Interviewer: A phenylalanine in a helix, with a tryptophan and several isoleucines for company, marks this site on a phage ABA sandwich domain-containing protein from a viral metagenome.

The target is: MEGRVNQEQIDLIATKVMGWKRQHACGIEWWADESFRIISDCEATGVIIDVDDFNPYECWGSAGMVWDKLVELGYRLLAQGITEGCMATWITEDSTDSTGICGGFTEAIAQAALKIAEGGVER

The starting minibinder, 68 residues long, is: SARLERYRNQFRLIERILKALAEEIDKLEKEGGDKEELAEHQEDFAFFSVLRERVRKVIEAEEAALAQ

Here is the predicted structure of the unmutated complex.
Amino acid sequence: MEGRVNQEQIDLIATKVMGWKRQHACGIEWWADESFRIISDCEATGVIIDVDDFNPYECWGSAGMVWDKLVELGYRLLAQGITEGCMATWITEDSTDSTGICGGFTEAIAQAALKIAEGGVER
Amino acid sequence: SARLERYRNQFRLIERILKALAEEIDKLEKEGGDKEELAEHQEDFAFFSVLRERVRKVIEAEEAALAQ
């Protein structure tokens, strides 16, 4: 991308990292988790967020959801500000990887998630 | 709290979906529209009505916990 993230990248994070499915009704689209359409006594609804409101590159709330999910999946995370900008690092049993230089922390978190999504979530 | 605000956003989204479904159901009933589409929207309306009440209860519990 020429410096701007497109919806395809956001969709990859939502589907491959967050494990969400895109759902729709009457012209409204939202991300849903695997419990969507399952009625149970758990507190989860299965309906997560309007597709247009999920953007981990620009929104701290969305980036926070991504961060929390990556921790849940077992990644150790580090986000840091350096002279040239921001970067994120994720650590597994087998590797330590980092983003390139990003303009902000949300972008760094989202970029880490994208690289994980493109490499597969299988560990 | 960020968690409470996320639940509130879910509630608002579900309400938007219910409103859109109700409007489409009304339109289809008045215009004699596709019966399969009408039934699908009615099933969705029932489903999201249940979800709205579940999210409402979660919000109320969180608000009560924070009000301590």

How do they meet?

Designer: The structures and every effect on binding come from computation, not experiment. The binder's first helix lies along the target's C26, I28, W30 and I48 to D50. Its second covers that phenylalanine, F36, and the following loop. Each design is compared with the reference, the best so far.

Interviewer: Does F47->Y in the binder improve recognition of the target?

Designer: No, predicted recognition worsens. F47, on the second helix, rests against target F36, R37 and I39, whereas tyrosine only grazes F36. The salt bridge from binder D44 to target R37 also goes. The added hydroxyl may be awkward to accommodate here.

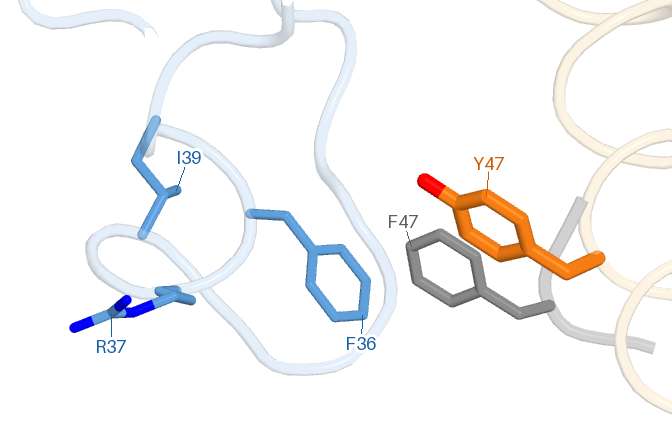
F47->Y beside target F36, R37 and I39, with the old side chain gray, the new one orange and target residues blue. These views use one predicted model apiece and draw its polar contacts as dashes; the description keeps to bonds found in a majority of the models.

Interviewer: Is R6->I + L51->Q worth making?

Designer: Probably, yes. A gain in binding is predicted, and this becomes the reference. Position 6, on the first helix, gives up its contact with target M65. On the second, L51 leans on target T45, while glutamine lies against target F36 and hydrogen bonds to its backbone. Binder I14 and A20 also gain contacts. The new bond may help, but neither mutation is tested alone.

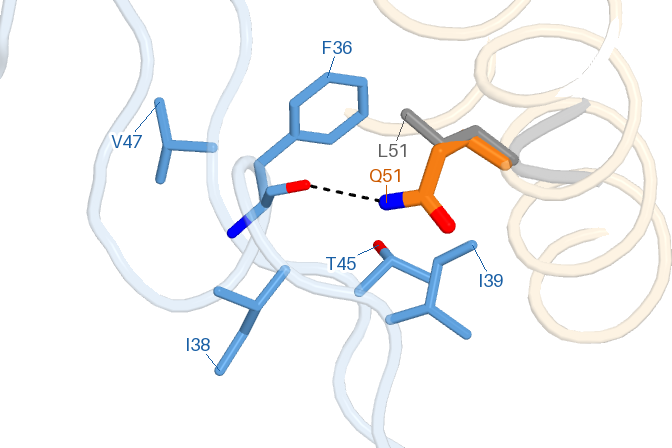
L51->Q with target F36, I38, I39, T45 and V47.

Interviewer: In what direction, if any, would L21->N move binding?

Designer: Downward, by prediction. L21, on the first helix, sits against target C26, which asparagine hardly reaches. That cysteine seems to suit a nonpolar partner here.

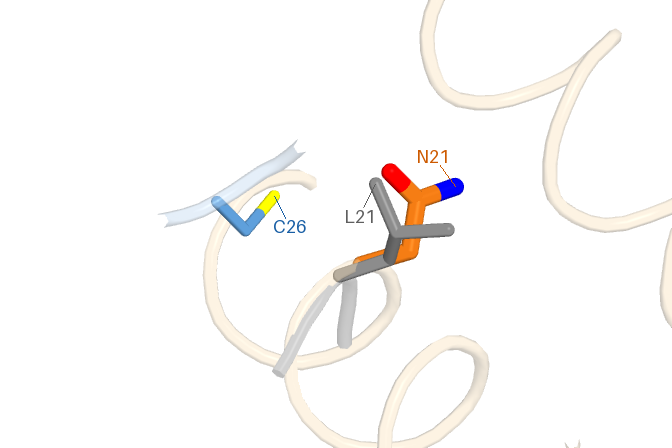
L21->N beside target C26.

Interviewer: Compare V50->M + Q51->R with the reference. Which binds more tightly?

Designer: The reference is expected to. Methionine keeps valine's contact with target I39. Arginine still touches target F36, but its hydrogen bond goes to the backbone of target G46 instead, and binder R54 loses its bonds to target C42 and A44. Arginine may be too long, though methionine could share the blame.

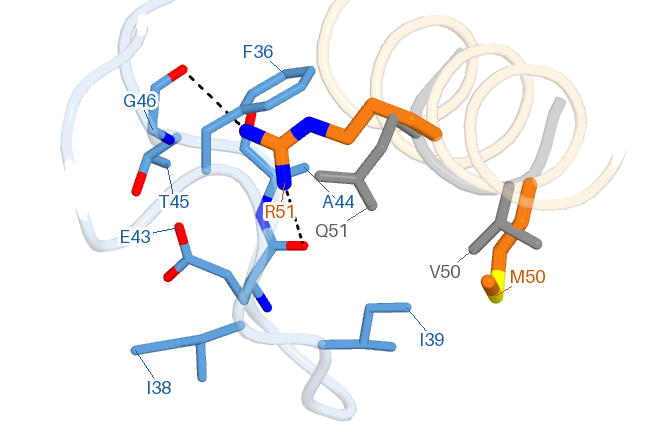
V50->M + Q51->R with target F36, I38, I39 and E43 to G46.

Interviewer: Does Q10->V show enhanced affinity?

Designer: No, predicted affinity is greatly diminished. Q10, on the first helix, touches target I48 and hydrogen bonds to the backbone of target G46. Valine keeps the contact but cannot make the bond, and binder Q51 loses its own. The amide probably helps hold the binder in register.

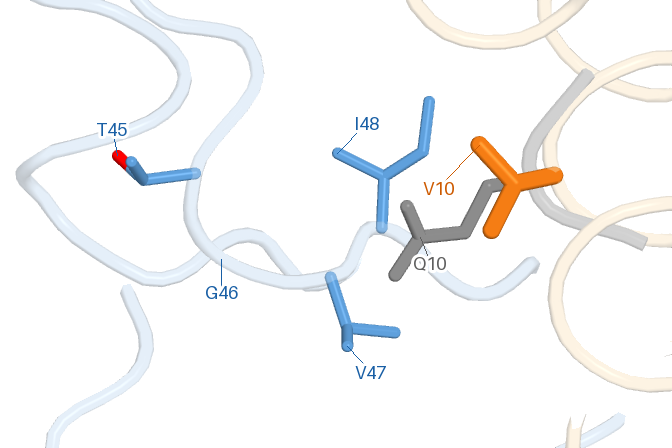
Q10->V with target T45, G46, V47 and I48.

Interviewer: Does Q51->K confer better recognition?

Designer: Yes, modelled recognition improves, and lysine is carried forward in the new reference. Where glutamine bonds to the backbone of target F36, lysine reaches that of S35, F36 and I38, still lying against F36. Carbonyls at the end of a helix often point outward with a partial negative charge, so the ammonium group plausibly caps them.

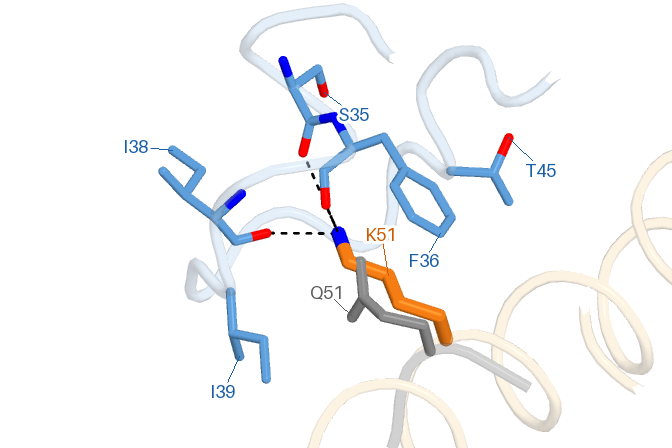
Q51->K with target S35, F36, I38, I39 and T45.

Interviewer: What about K51->E? Worth it?

Designer: Probably not; binding is predicted to fall steeply. Glutamate loses lysine's backbone bonds and scarcely meets target F36. A carboxylate has no hydrogen to offer carbonyl oxygens and would tend to repel them, which fits the capping idea.

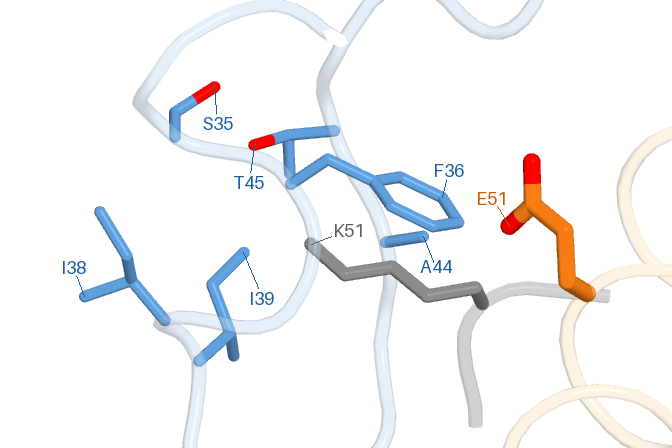
K51->E with target S35, F36, I38, I39, A44 and T45.

Interviewer: Which way would I14->T + F48->W move binding?

Designer: Far downward, in the prediction. In the reference, I14 on the first helix touches target F36 and I48, and F48 on the second touches target W30 and F36. The variant has no reliable placement on the target, so its contacts cannot tell us which mutation is responsible.

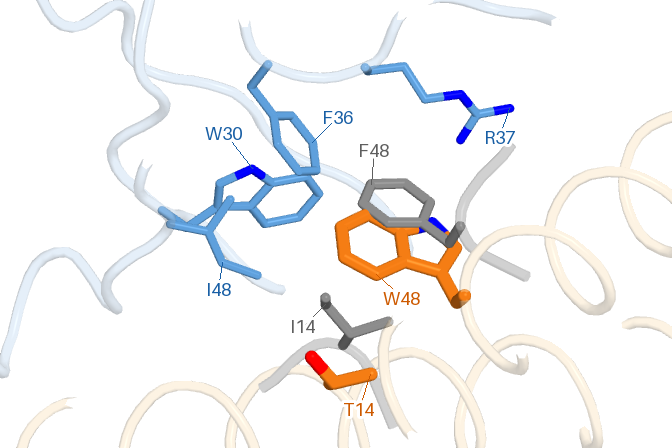
I14->T + F48->W with target W30, F36, R37 and I48.

Interviewer: Compare F48->W alone with the reference. Which holds tighter?

Designer: The reference, by a wide computed margin. Tryptophan keeps target W30 and F36 and adds target I48, but binder I14 and F47 both lose F36. The larger ring seems to crowd out its neighbours. It does harm without I14->T, whose own effect remains unknown.

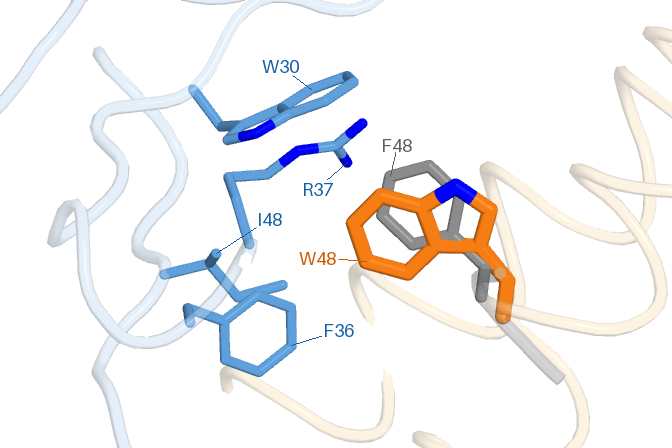
F48->W with target W30, F36, R37 and I48.

Interviewer: Does A20->I + R54->N enhance affinity?

Designer: No, it is predicted to drop sharply. Isoleucine adds target I28 to alanine's contact with C26, but binder I17 loses I28. On the second helix, R54 hydrogen bonds to the backbone of target S40 and C42, while asparagine only skims that loop. Lost reach and added bulk are both plausible causes.

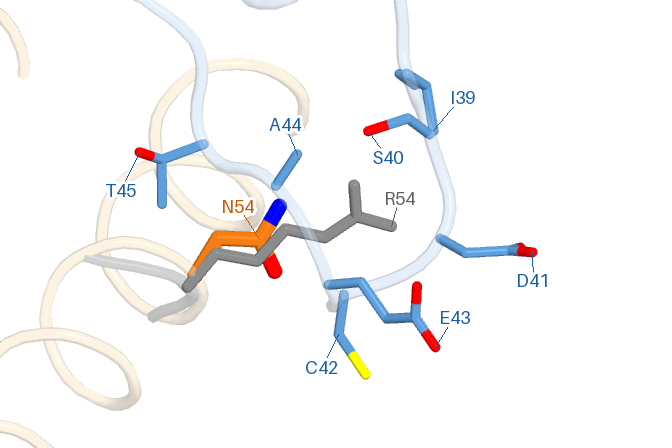
R54->N beside the target loop from I39 to T45.

Interviewer: Does L13->I + F47->W improve recognition?

Designer: No, predicted recognition is much worse. In the reference, L13 on the first helix covers target I48, I49 and D50, and F47 spans target F36 to I39. The variant finds no dependable binding position. Either the earlier branching of isoleucine or the bulk of tryptophan could spoil the fit.

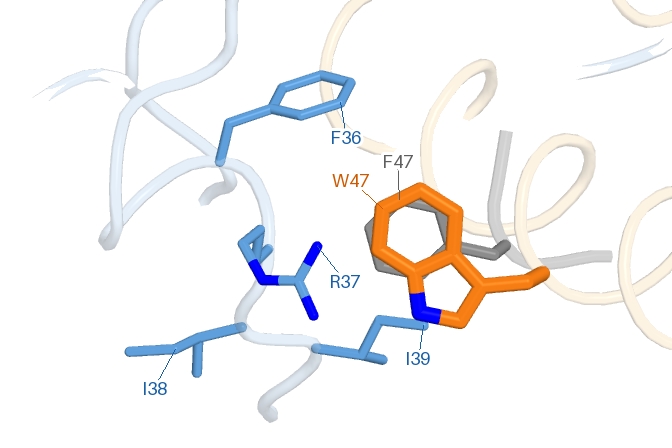
F47->W with target F36, R37, I38 and I39.

Interviewer: Would F47->Y + R54->S be worthwhile?

Designer: Probably not; a large loss of binding is expected. This time tyrosine keeps phenylalanine's contacts. Serine retains the backbone bond to target C42 but not S40, and binder K51 loses its bonds to target S35 and I38. Shortening position 54 may contribute, but tyrosine alone is already unfavorable in the starting design.

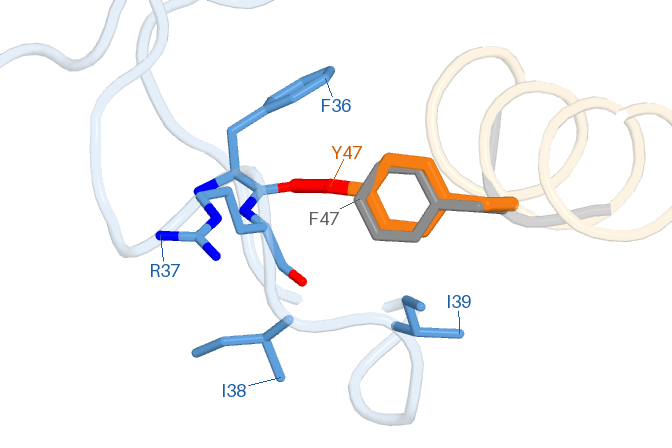
F47->Y with target F36, R37, I38 and I39.

Interviewer: In what direction, if any, does E24->Y move binding?

Designer: Neither; predicted binding stays about level, and the reference keeps glutamate. Both side chains touch target C26 from the first helix, so that contact apparently depends little on charge or ring shape.

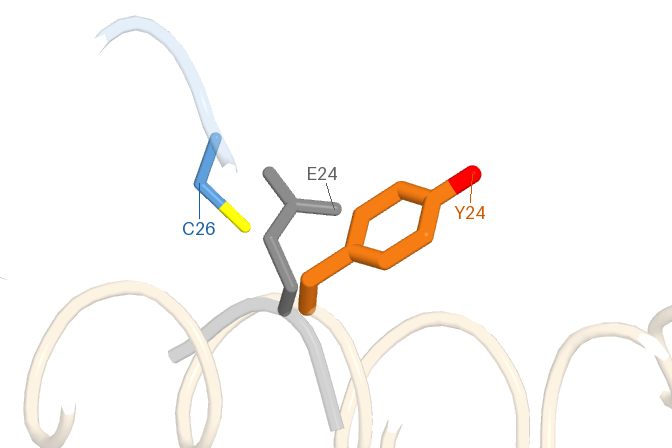
E24->Y beside target C26.

Interviewer: Between Q10->N + V50->K and the reference, which binds more tightly?

Designer: The reference, as modelled. Asparagine keeps the backbone bond to target G46 and adds another to target I48. Lysine, though, nearly loses valine's contact with target I39, and binder K51 loses its bond to target F36. Charge beside I39 may be the cost, but the mutations are not separated.

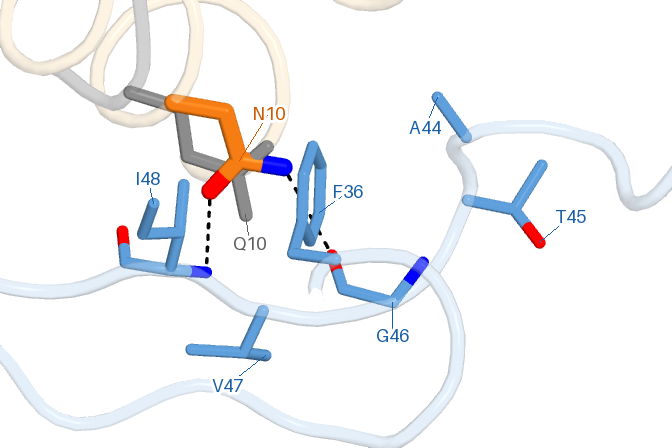
Q10->N with target F36 and A44 to I48.

Interviewer: Does F47->D + K51->D show enhanced affinity?

Designer: No, computed affinity is far lower. D47 keeps only a glancing contact with target R37. D51 forms a salt bridge with that arginine, but lysine's backbone bonds are gone. The new charge pair seems poor compensation for losing both the ring and the cap.

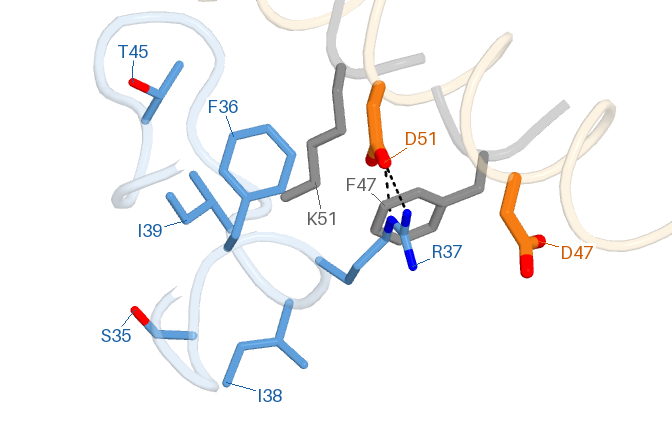
F47->D + K51->D with target S35 to I39 and T45.

Interviewer: Does I17->T + E24->Q give better recognition?

Designer: No, it is predicted to be far poorer. In the reference, I17 on the first helix nestles against target I28 and W30, and E24 meets target C26. The variant cannot be placed with confidence. Since position 24 tolerates tyrosine, I suspect the smaller, more polar threonine, though it is never tested alone.

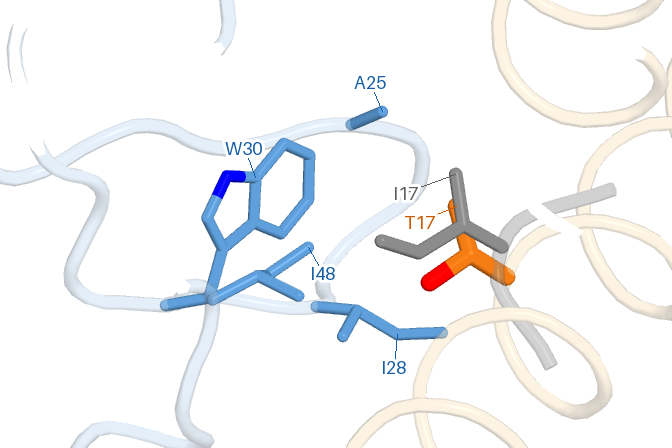
I17->T with target A25, I28, W30 and I48.

Interviewer: Is F48->Q worth a try?

Designer: Probably not; predicted binding falls heavily. Phenylalanine's contacts with target W30 and F36 give way to no trustworthy arrangement at all. Taken with the tryptophan result, this suggests the position needs both a nonpolar surface and a particular size.

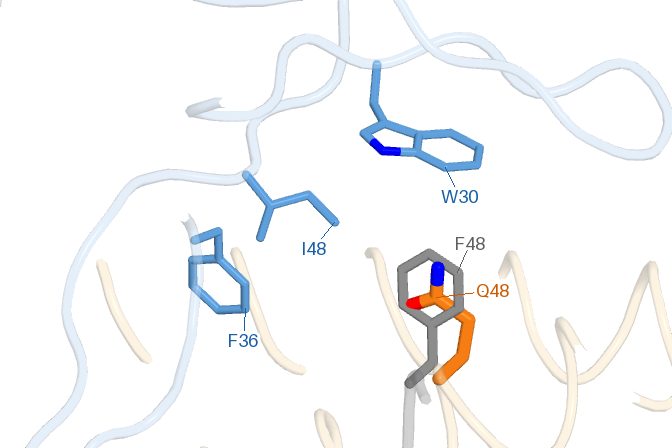
F48->Q with target W30, F36 and I48.

Interviewer: Which way would I14->Y move binding?

Designer: Strongly downward, by prediction. Tyrosine touches target F36 and I48 just as isoleucine does, so those contacts don't explain it. Elsewhere, binder Q10 loses its bond to target G46, and binder F47 and V50 lose target I38 and I39 respectively. The ring may nudge both helices out of place.

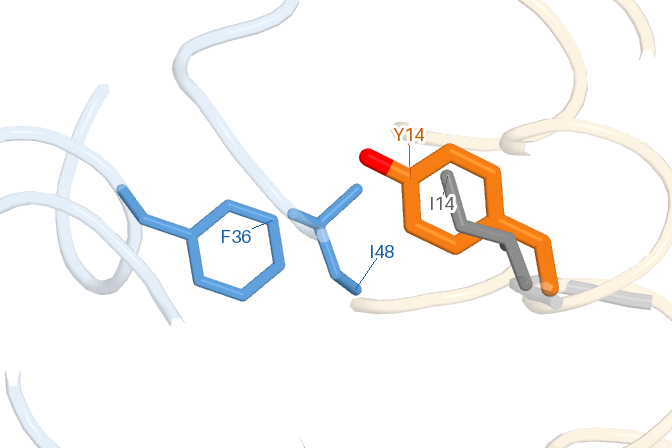
I14->Y with target F36 and I48.

Interviewer: Which design comes out best overall?

Designer: The one carrying R6->I + L51->K relative to the start, reached by way of glutamine at 51. It is predicted to bind far better than the starting design, with a confidently modelled interface.

Its sequence is: SARLEIYRNQFRLIERILKALAEEIDKLEKEGGDKEELAEHQEDFAFFSVKRERVRKVIEAEEAALAQ

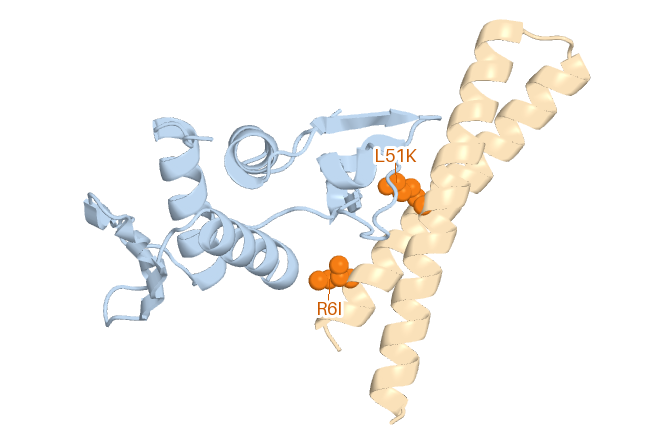
The final complex, with the target pale blue, the binder pale orange and side chains that differ from the start as orange spheres.

Interviewer: So what does this target want from a binder?

Designer: The predictions favor a closely fitted nonpolar core with hydrogen bond donors around it. Binder F47, F48 and I14 surround target F36, and L21 covers target C26. L13, I17 and V50 extend that surface, though the evidence for them comes from paired mutations.

For the target's backbone, the predictions favor lysine at binder position 51, an amide such as glutamine at 10 and, less certainly, the reach of arginine at 54. Binder R16 keeps its salt bridge to target D50 but is never varied, and position 24 looks tolerant.

They argue against acids at 51, polar replacements at 21 or 48, and larger rings at 14, 47 or 48, even where the new side chain keeps the old contacts.